# Fitting a minibinder to a Spo0A homolog

How does a small helical protein cover a surface that mixes oily side chains with charges of both signs? It must bury the nonpolar patches without stranding a charge away from water or a partner. That is the problem posed by this site on the stage 0 sporulation protein A (Spo0A) homolog from Bacillota.

Target sequence: MVVAPQMQCAWVEEYLRDQPGIEFVGCETAPHKAVEAAADVAPDVILLDVDFPDHNGSAVLAELKRKWPRKPAVIVLSERGEDEAVYEANHLGADYYLVKPVQDEVLIRRIRQMAALADGASLCSAIVEDCVRKKAVEYFERIGMPAHLKGYRYLIEALVFVVMDHSLANQVTKQLYPRVAKHFQTTPIRVERAIRNAIEITWERGNIAQVNQLFSYVDENRGKPTNSAFIAGMADIISLDLRR

Starting binder: SELRRRIREELREEFPEFVDDEDPNFMEFVVFNFMQAVKEFGPGDYTPERLRDFLESLQRILGR

Predicted starting complex, target first:
């Protein structure tokens, strides 16, 4: 959806006409009607032109983001490129800020990127989750957990959930396994079994020196941990690494 | 503001791929979101390693 003067709407529609995966769903030329129009259309992305001669575009942005903090994503279009204007829009919750004139390739790339982010976790959360996955893979390689095991992938997502919400480490059966199972379209019982198997194989055939080094300051028990103890310990280690 | 200035400077020097002549505001997008991530997940010290990890993850998410 586009919130802009009539001429700007026509320009955007022409750019987007033949773009794969992008549908132009409408234009609102009255900025005070932007929230109502967005509710009727339910867009994935709003292009908000803030250069209306008789209206405060920042007020429209603030109202849109107050009502819909995540989706639709709001890309601001403006002739103003000074730092103060950009900082104001970002603090009001703009998902992106484009200084006019905007090249076609840039506009299309940002529409696709912001639409994809709006369907998932916030950009901040998505970045942190990706960092957790990267760290988990690095530690699993060090301890010798085989990457082909189903429990390997289940553990990575379990660790993402626990790093983002540490209380889940104490609620593995009621909360954690069901969330992991939903993510992989499987059952909590299969998640539990696959994780237990992955930990067991790692303790039997993994790098025993690395296992002992990694868990030396988290758990005094040197035997094979429970699923919950392994997940909690690993999540704590990863959380410390994210702060370094 | 002092921290933001240091981050911009390091991006220009160490990560020139994030300087986009066709989209002059991409650097400010990166700086803003890095500052939000630091605020949310650890009010610890800024380090070059945290910025690198953030940028590598950002590239994967955006497909850039």
């Amino acid at each position: 959806m586009v919130v802009a003067p009539q001429m700007q709407c026509a320009w955007v529609e022409e750019y987007l006409r033949d773009q794969p995966g992008i549908e132009f769903v409408g234009c609102e030329t009255a900025p005070h009607k932007a929230v109502e129009a967005a509710a009727d259309v339910a867009p994935d992305v709003i292009l908000l032109d803030v250069d209306f001669p008789d209206h405060n575009g920042s007020a429209v942005l603030a109202e849109l983001k107050r009502k819909w903090p995540r989706k639709p994503a709001v890309i601001v279009l403006s002739e103003r490129g000074e730092d103060e204007a950009v900082y104001e829009a970002n603090h009001l919750g703009a998902d992106y800020y484009l200084v006019k004139p905007v090249q076609d390739e840039v506009l299309i790339r940002r529409i696709r990127q912001m639409a994809a982010l709006a369907d998932g976790a916030s950009l901040c959360s998505a970045i942190v989750e990706d960092c957790v996955r990267k760290k988990a893979v690095e530690y699993f390689e060090r301890i010798g957990m085989p990457a082909h095991l189903k429990g390997y992938r289940y553990l990575i997502e379990a660790l993402v959930f626990v790093v983002m919400d540490h209380s889940l480490a104490n609620q593995v059966t009621k909360q954690l396994y069901p969330r992991v199972a939903k993510h992989f379209q499987t059952t909590p019982i299969r998640v539990e079994r696959a994780i237990r198997n992955a930990i067991e194989i790692t303790w039997e055939r993994g790098n025993i020196a690395q296992v002992n080094q990694l868990f030396s300051y988290v758990d005094e028990n040197r035997g094979k941990p429970t699923n919950s103890a392994f997940i909690a310990g690993m999540a704590d280690i990863i959380s410390l690494d994210l702060r370094r | 503001s002092e921290l933001r200035r240091r981050i911009r400077e390091e991006l220009r020097e160490e990560f020139p791929e994030f300087v986009d002549d066709e989209d002059p505001n991409f650097m400010e997008f990166v700086v803003f979101n890095f500052m939000q991530a630091v605020k949310e997940f650890g009010p610890g010290d800024y380090t070059p390693e945290r910025l690198r990890d953030f940028l590598e993850s950002l590239q994967r998410i955006l497909g850039r």

All structures and outcomes here come from computation, not experiment. Each variant is compared with the parent, the best design so far. Residues numbered up to 64 belong to the binder, and all higher numbers to the target.

## The central face and its edges

Problem: What happens with Phe29Leu in the binder's second helix, plus Leu58Tyr and Ile61Tyr in its third?

Solution: The variant is less likely to bind, by the model, and has no reliable pose. In the parent, all three residues touch the target's nonpolar stretch from Met114 to Ile127, which may not tolerate a lost ring and two bulky, hydroxyl-bearing ones.

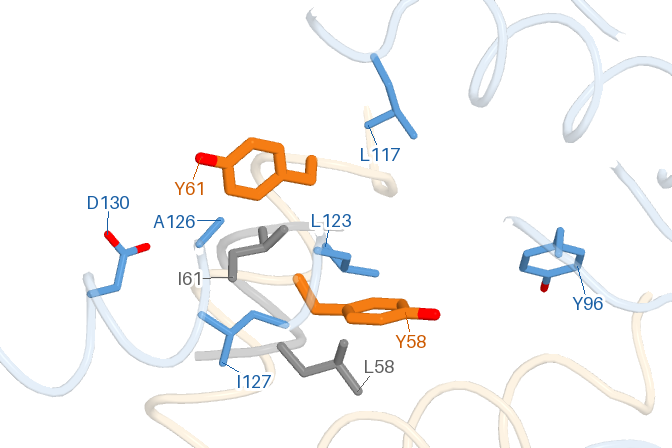
Ile61Tyr and Leu58Tyr near the target's Leu123, Ala126 and Ile127, with old side chains gray, new ones orange and target residues blue. In every panel, a dashed line is a polar contact in that particular model; the discussion ignores those that don't recur across predictions.

Problem: How does the loop swap Asp23Tyr fare?

Solution: Predicted binding becomes less likely, and the placement uncertain. Asp23 hydrogen-bonds to the target's Tyr96 and forms a salt bridge with Arg110. Tyrosine cannot supply that charge, a probable reason for the loss.

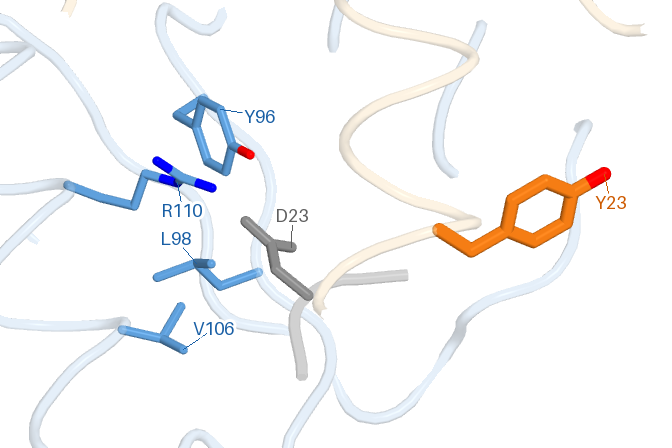
Asp23Tyr, laid onto the parent's pose, near the target's Tyr96 and Arg110.

Problem: What about Leu62Thr, at the end of the third helix?

Solution: The model finds binding less likely and settles on no pose. Leu62 rests against the target's Gln113 and hydrogen-bonds to it through the backbone. Threonine is shorter and less suited to helices, and either property could matter.

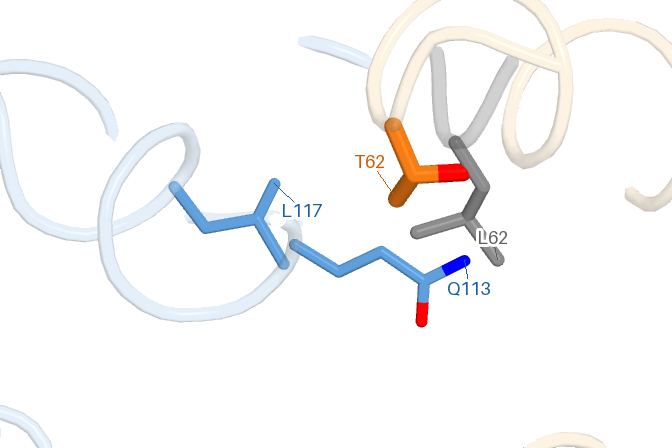
Leu62Thr beside the target's Gln113 and Leu117.

Problem: And Leu62Val, together with Gln36Asn and Arg64Met?

Solution: This variant is also less likely to bind, by the model, with no dependable pose. Gln36 only grazes the target's Cys124, and Arg64 sits near the like-charged Arg110. Removing that repulsion may not offset shortening Leu62, though the swaps cannot be separated.

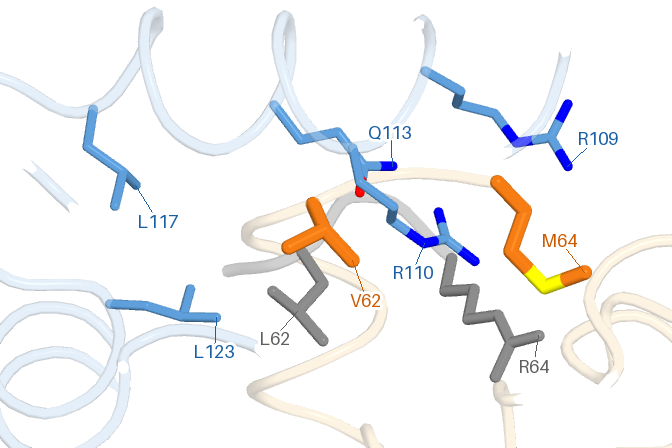
Leu62Val and Arg64Met near the target's Arg110, Gln113 and Leu117.

Problem: What does Phe32Trp do in the second helix?

Solution: By the model, binding is more likely, and this variant becomes the parent. Phenylalanine touches the target's Asn90 and His91. Tryptophan keeps both and reaches Tyr87, so its broader ring probably covers this patch better.

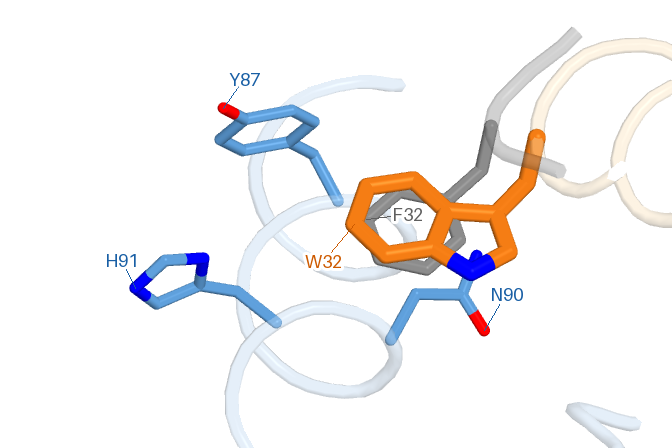
Phe32Trp with the target's Tyr87, Asn90 and His91.

## The target's strands and the charged rim

Problem: How do Arg8Ser, Glu22Lys, Phe26Pro and Phe54Tyr fare together?

Solution: The model rates binding less likely and cannot place the binder reliably. In the parent, Arg8 pairs with the target's Asp83, Glu22 touches Gln103 and Phe54 meets Ile127. Phe26 makes a backbone hydrogen bond to Tyr96, which proline, lacking an amide hydrogen, might disrupt.

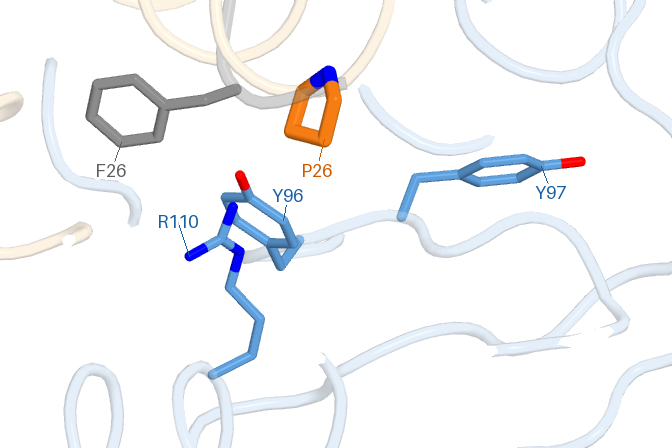
Phe26Pro near the target's Tyr96, Tyr97 and Arg110.

Problem: What follows from Arg8Lys, Asp20Gly, Asn25Gly and Arg60Glu?

Solution: The variant is about as likely to bind, by the model, so the parent stays. Lys8 preserves the bridge to the target's Asp83. Gly20 gives up bridges to Arg109 and Arg110, Gly25 loses Val99, and Glu60 faces Asp130 with a like charge. New contacts may compensate, including a bridge from the binder's Glu22 to Arg110.

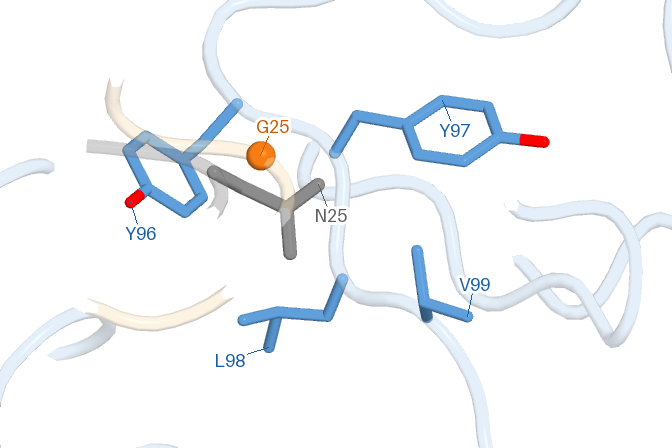
Asn25Gly beside the target's Tyr96, Tyr97 and Val99.

Problem: What about Asn25Arg, Glu56Leu and Leu62Gln?

Solution: Binding is far less likely, by the model, and no trustworthy pose emerges. A charge replaces Asn25 beside the target's Tyr97 and Val99, Glu56 can no longer pair with Lys134, and the leucine against Gln113 turns polar. Any of these could contribute.

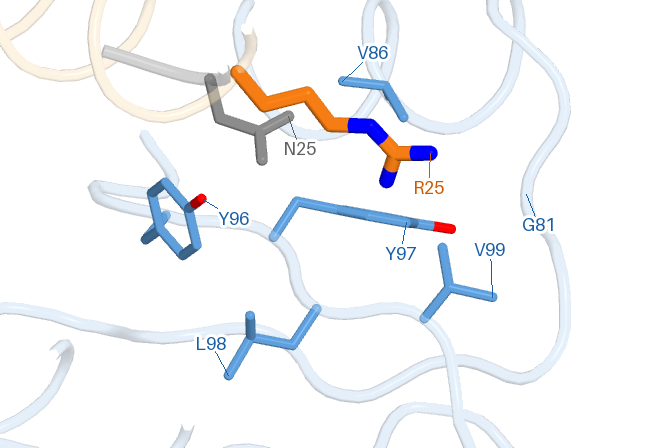
Asn25Arg near the target's Tyr96, Tyr97 and Val99.

## Along the binder's second helix

Problem: What does Glu40Trp do alone?

Solution: It makes binding less likely, by the model. Glutamate only brushes the target's Cys124 and Met164, whereas tryptophan lies against Val128 and Met164. The added contact does not explain the decline.

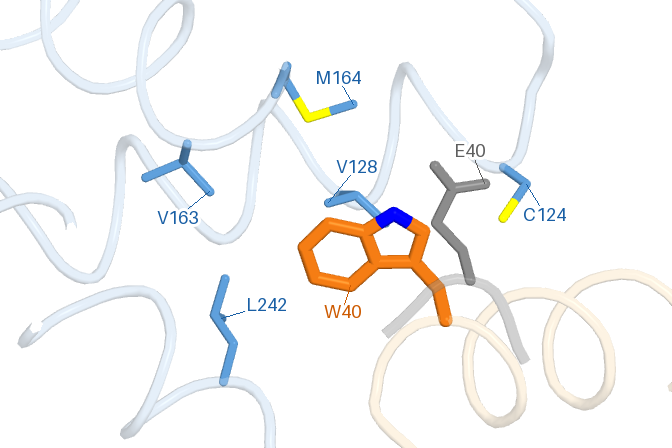
Glu40Trp near the target's Cys124, Val128 and Met164.

Problem: How do Met27Leu, Glu28Arg, Ala37Tyr and Arg50Gln fare?

Solution: This variant is more likely to bind, by the model, and all four swaps carry forward. Arg28 turns repulsion from the target's Asp83 into a salt bridge, hydrogen-bonds to the Gly81 backbone and touches Val86 and Tyr87. Tyr37 covers Ile127 and Val128, where alanine makes little contact. Gln50 keeps the hydrogen bonds to the Leu242 and Arg243 backbone, while position 27 still makes no lasting contact. Charge matching and fuller packing plausibly share the credit.

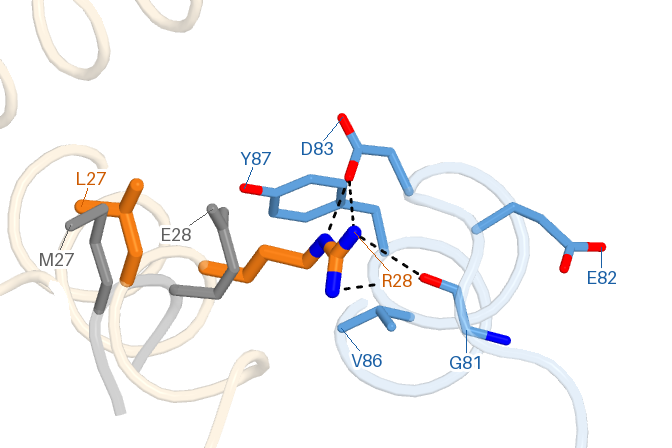
Glu28Arg and Met27Leu, with the target's Gly81, Asp83, Val86 and Tyr87.

Problem: What if Glu40Trp comes with Asn25Ile and Phe41Trp?

Solution: The model finds binding more likely, making this the new parent. Ile25 loses asparagine's hydrogen bond to the target's Tyr97 backbone but lies across Tyr96, Tyr97 and Val99. Trp40 meets Cys124, Val128, Val163 and Met164. Trp41 keeps phenylalanine's contacts with Val128 and Leu242 and adds Val163, Ser239 and Arg243. Since Glu40Trp alone hurts in the previous parent, its value may depend on its neighbors.

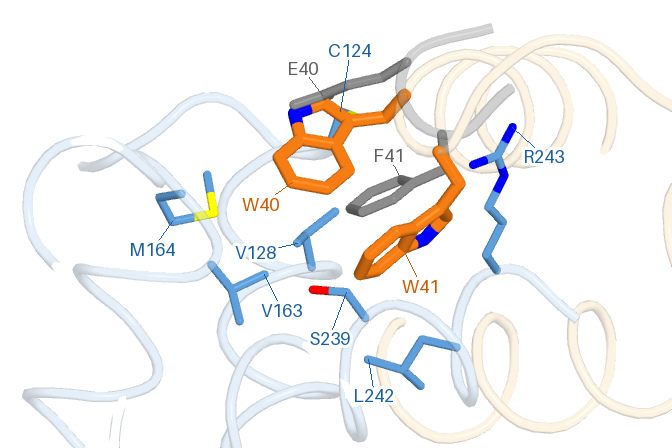
Phe41Trp and Glu40Trp among the target's Val128, Val163, Met164 and Leu242.

Problem: What happens with Tyr37Ala?

Solution: Predicted binding is far less likely. Tyrosine spans the target's Ile127, Val128 and Cys131, while alanine just skims Cys124. The binder's Trp40 and Trp41 also lose contacts, suggesting that Tyr37 helps seat them.

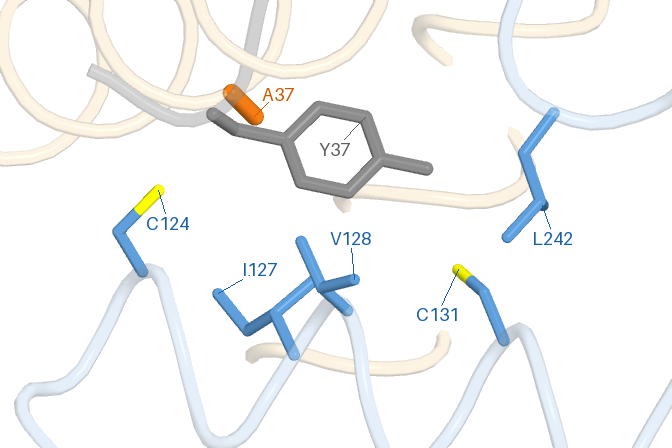
Tyr37Ala near the target's Ile127, Val128 and Cys131.

Problem: And Tyr37Gly?

Solution: This too is far less likely to bind, by the model. The ring's contacts vanish, and the binder's Trp41 loses the target's Val128, Val163 and Ser239. Glycine can weaken a helix, but the similar result with alanine points to the missing bulk.

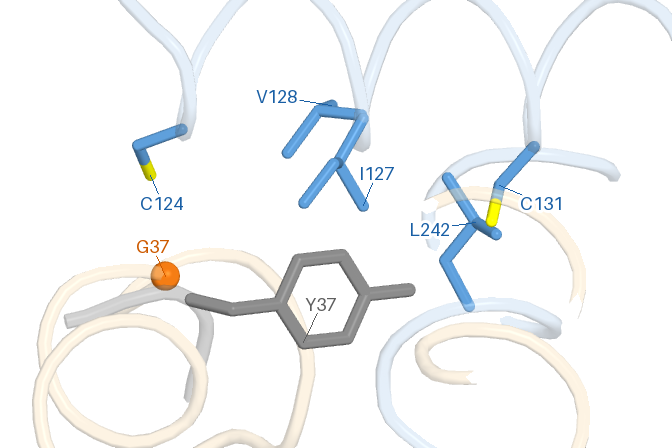
Tyr37Gly near the target's Cys124, Ile127 and Val128.

## Around the target's Ile127 and C-terminal end

Problem: How does Leu58Phe fare in the third helix?

Solution: The model sees about the same chance of binding, and the parent stays. Both side chains touch the target's Leu123 and Ile127, so the ring apparently fits without adding anything.

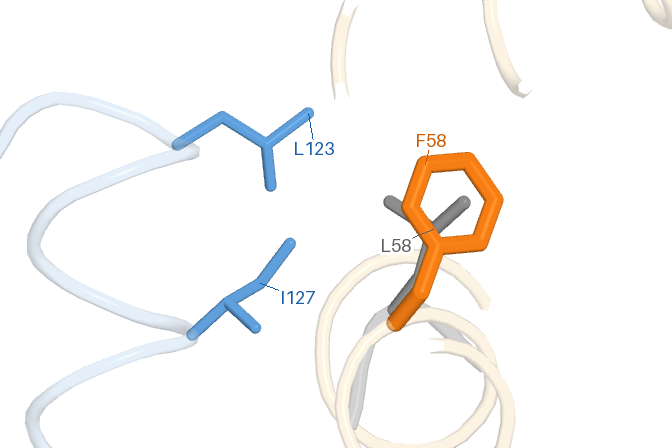
Leu58Phe against the target's Leu123 and Ile127.

Problem: What does Trp41Tyr do at the end of the second helix?

Solution: Binding becomes less likely, by the model. Tyrosine still touches the target's Leu242 and Arg243 and hydrogen-bonds to the Leu242 backbone, but loses Val128, Val163 and Ser239. One ring seems too small to span this site.

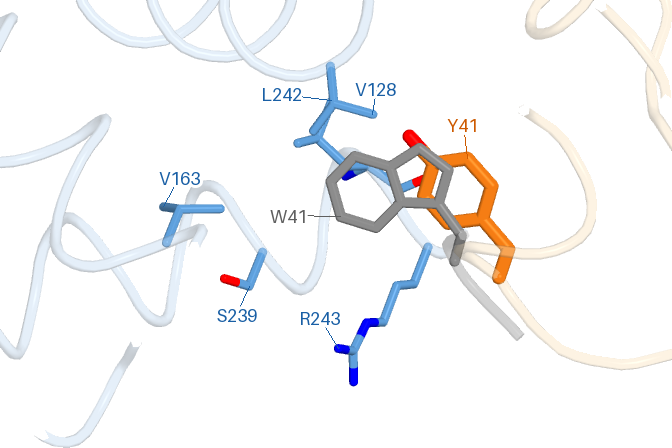
Trp41Tyr among the target's Val128, Val163, Leu242 and Arg243.

Problem: What about Ile25Tyr, Gln50Glu, Asp53Met and Leu62Tyr?

Solution: By the model, the variant is far less likely to bind. Tyr25 leaves the target's Tyr96 and Tyr97 for Gly81 and Val86, and the binder's Arg28 loses its bond to Gly81. Glu50 trades hydrogen bonds to the target's backbone for a bridge to Arg243. Met53 gains a firmer hold on Leu242, while Tyr62 exchanges Leu117 for Met114 and Leu123. The new contacts apparently fail to replace the old, with no single culprit identifiable.

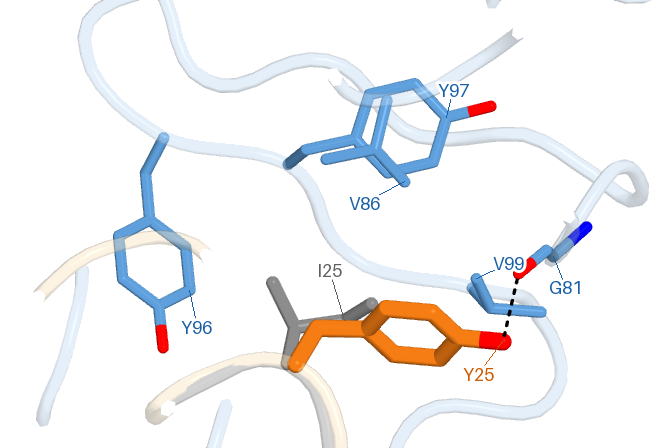
Ile25Tyr near the target's Gly81, Val86 and Val99.

Problem: How do Trp32Phe, Tyr37Ala and Trp40Ile fare together?

Solution: The model judges binding far less likely. Phe32 retains the target's Tyr87, Asn90 and His91, but Ala37 and Ile40 only graze Cys124 and Val128. Tyr37Ala alone causes a large drop, so the other swaps need not be responsible.

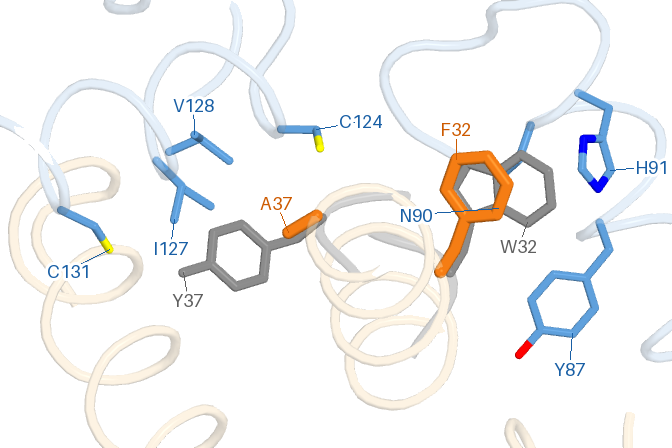
Trp32Phe and Tyr37Ala, with the target's Tyr87, His91, Ile127 and Val128.

## What this target wants

The best design carries Asn25Ile, Met27Leu, Glu28Arg, Phe32Trp, Ala37Tyr, Glu40Trp, Phe41Trp and Arg50Gln. By the model, it is far more likely to bind than the start, and its interface is confidently placed.

Final binder: SELRRRIREELREEFPEFVDDEDPIFLRFVVWNFMQYVKWWGPGDYTPEQLRDFLESLQRILGR

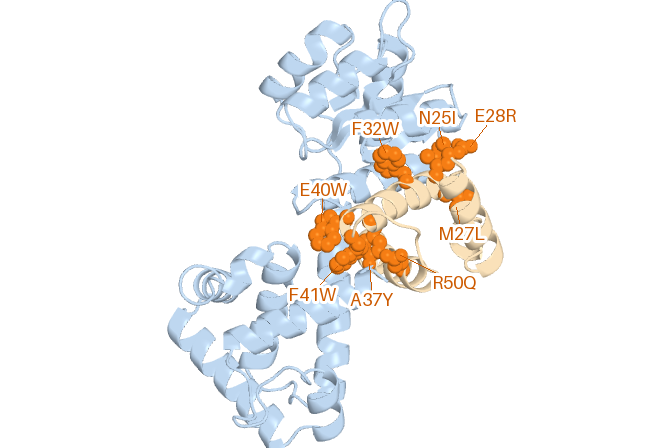
The final complex, with the target pale blue, the binder pale orange and side chains that differ from the start as orange spheres.

The predictions favor large aromatics along the binder's second helix: Trp32 against the target's Tyr87 and His91, Tyr37 over Ile127 and Val128, and Trp41 between Val163 and Leu242. Single swaps support all three, whereas Trp40 appears only in a favorable combination. The best design also keeps nonpolar residues at 25, 29, 58, 61 and 62, with leucine or phenylalanine acceptable at 58.

At the rim, the predictions favor Asp23 opposite the target's Arg110 and, with less direct evidence, Arg28 opposite Asp83. They argue against small residues at 37 and against tyrosine at 23 or 41. Every variant that replaces Leu62 also fares worse, although only threonine is tried alone.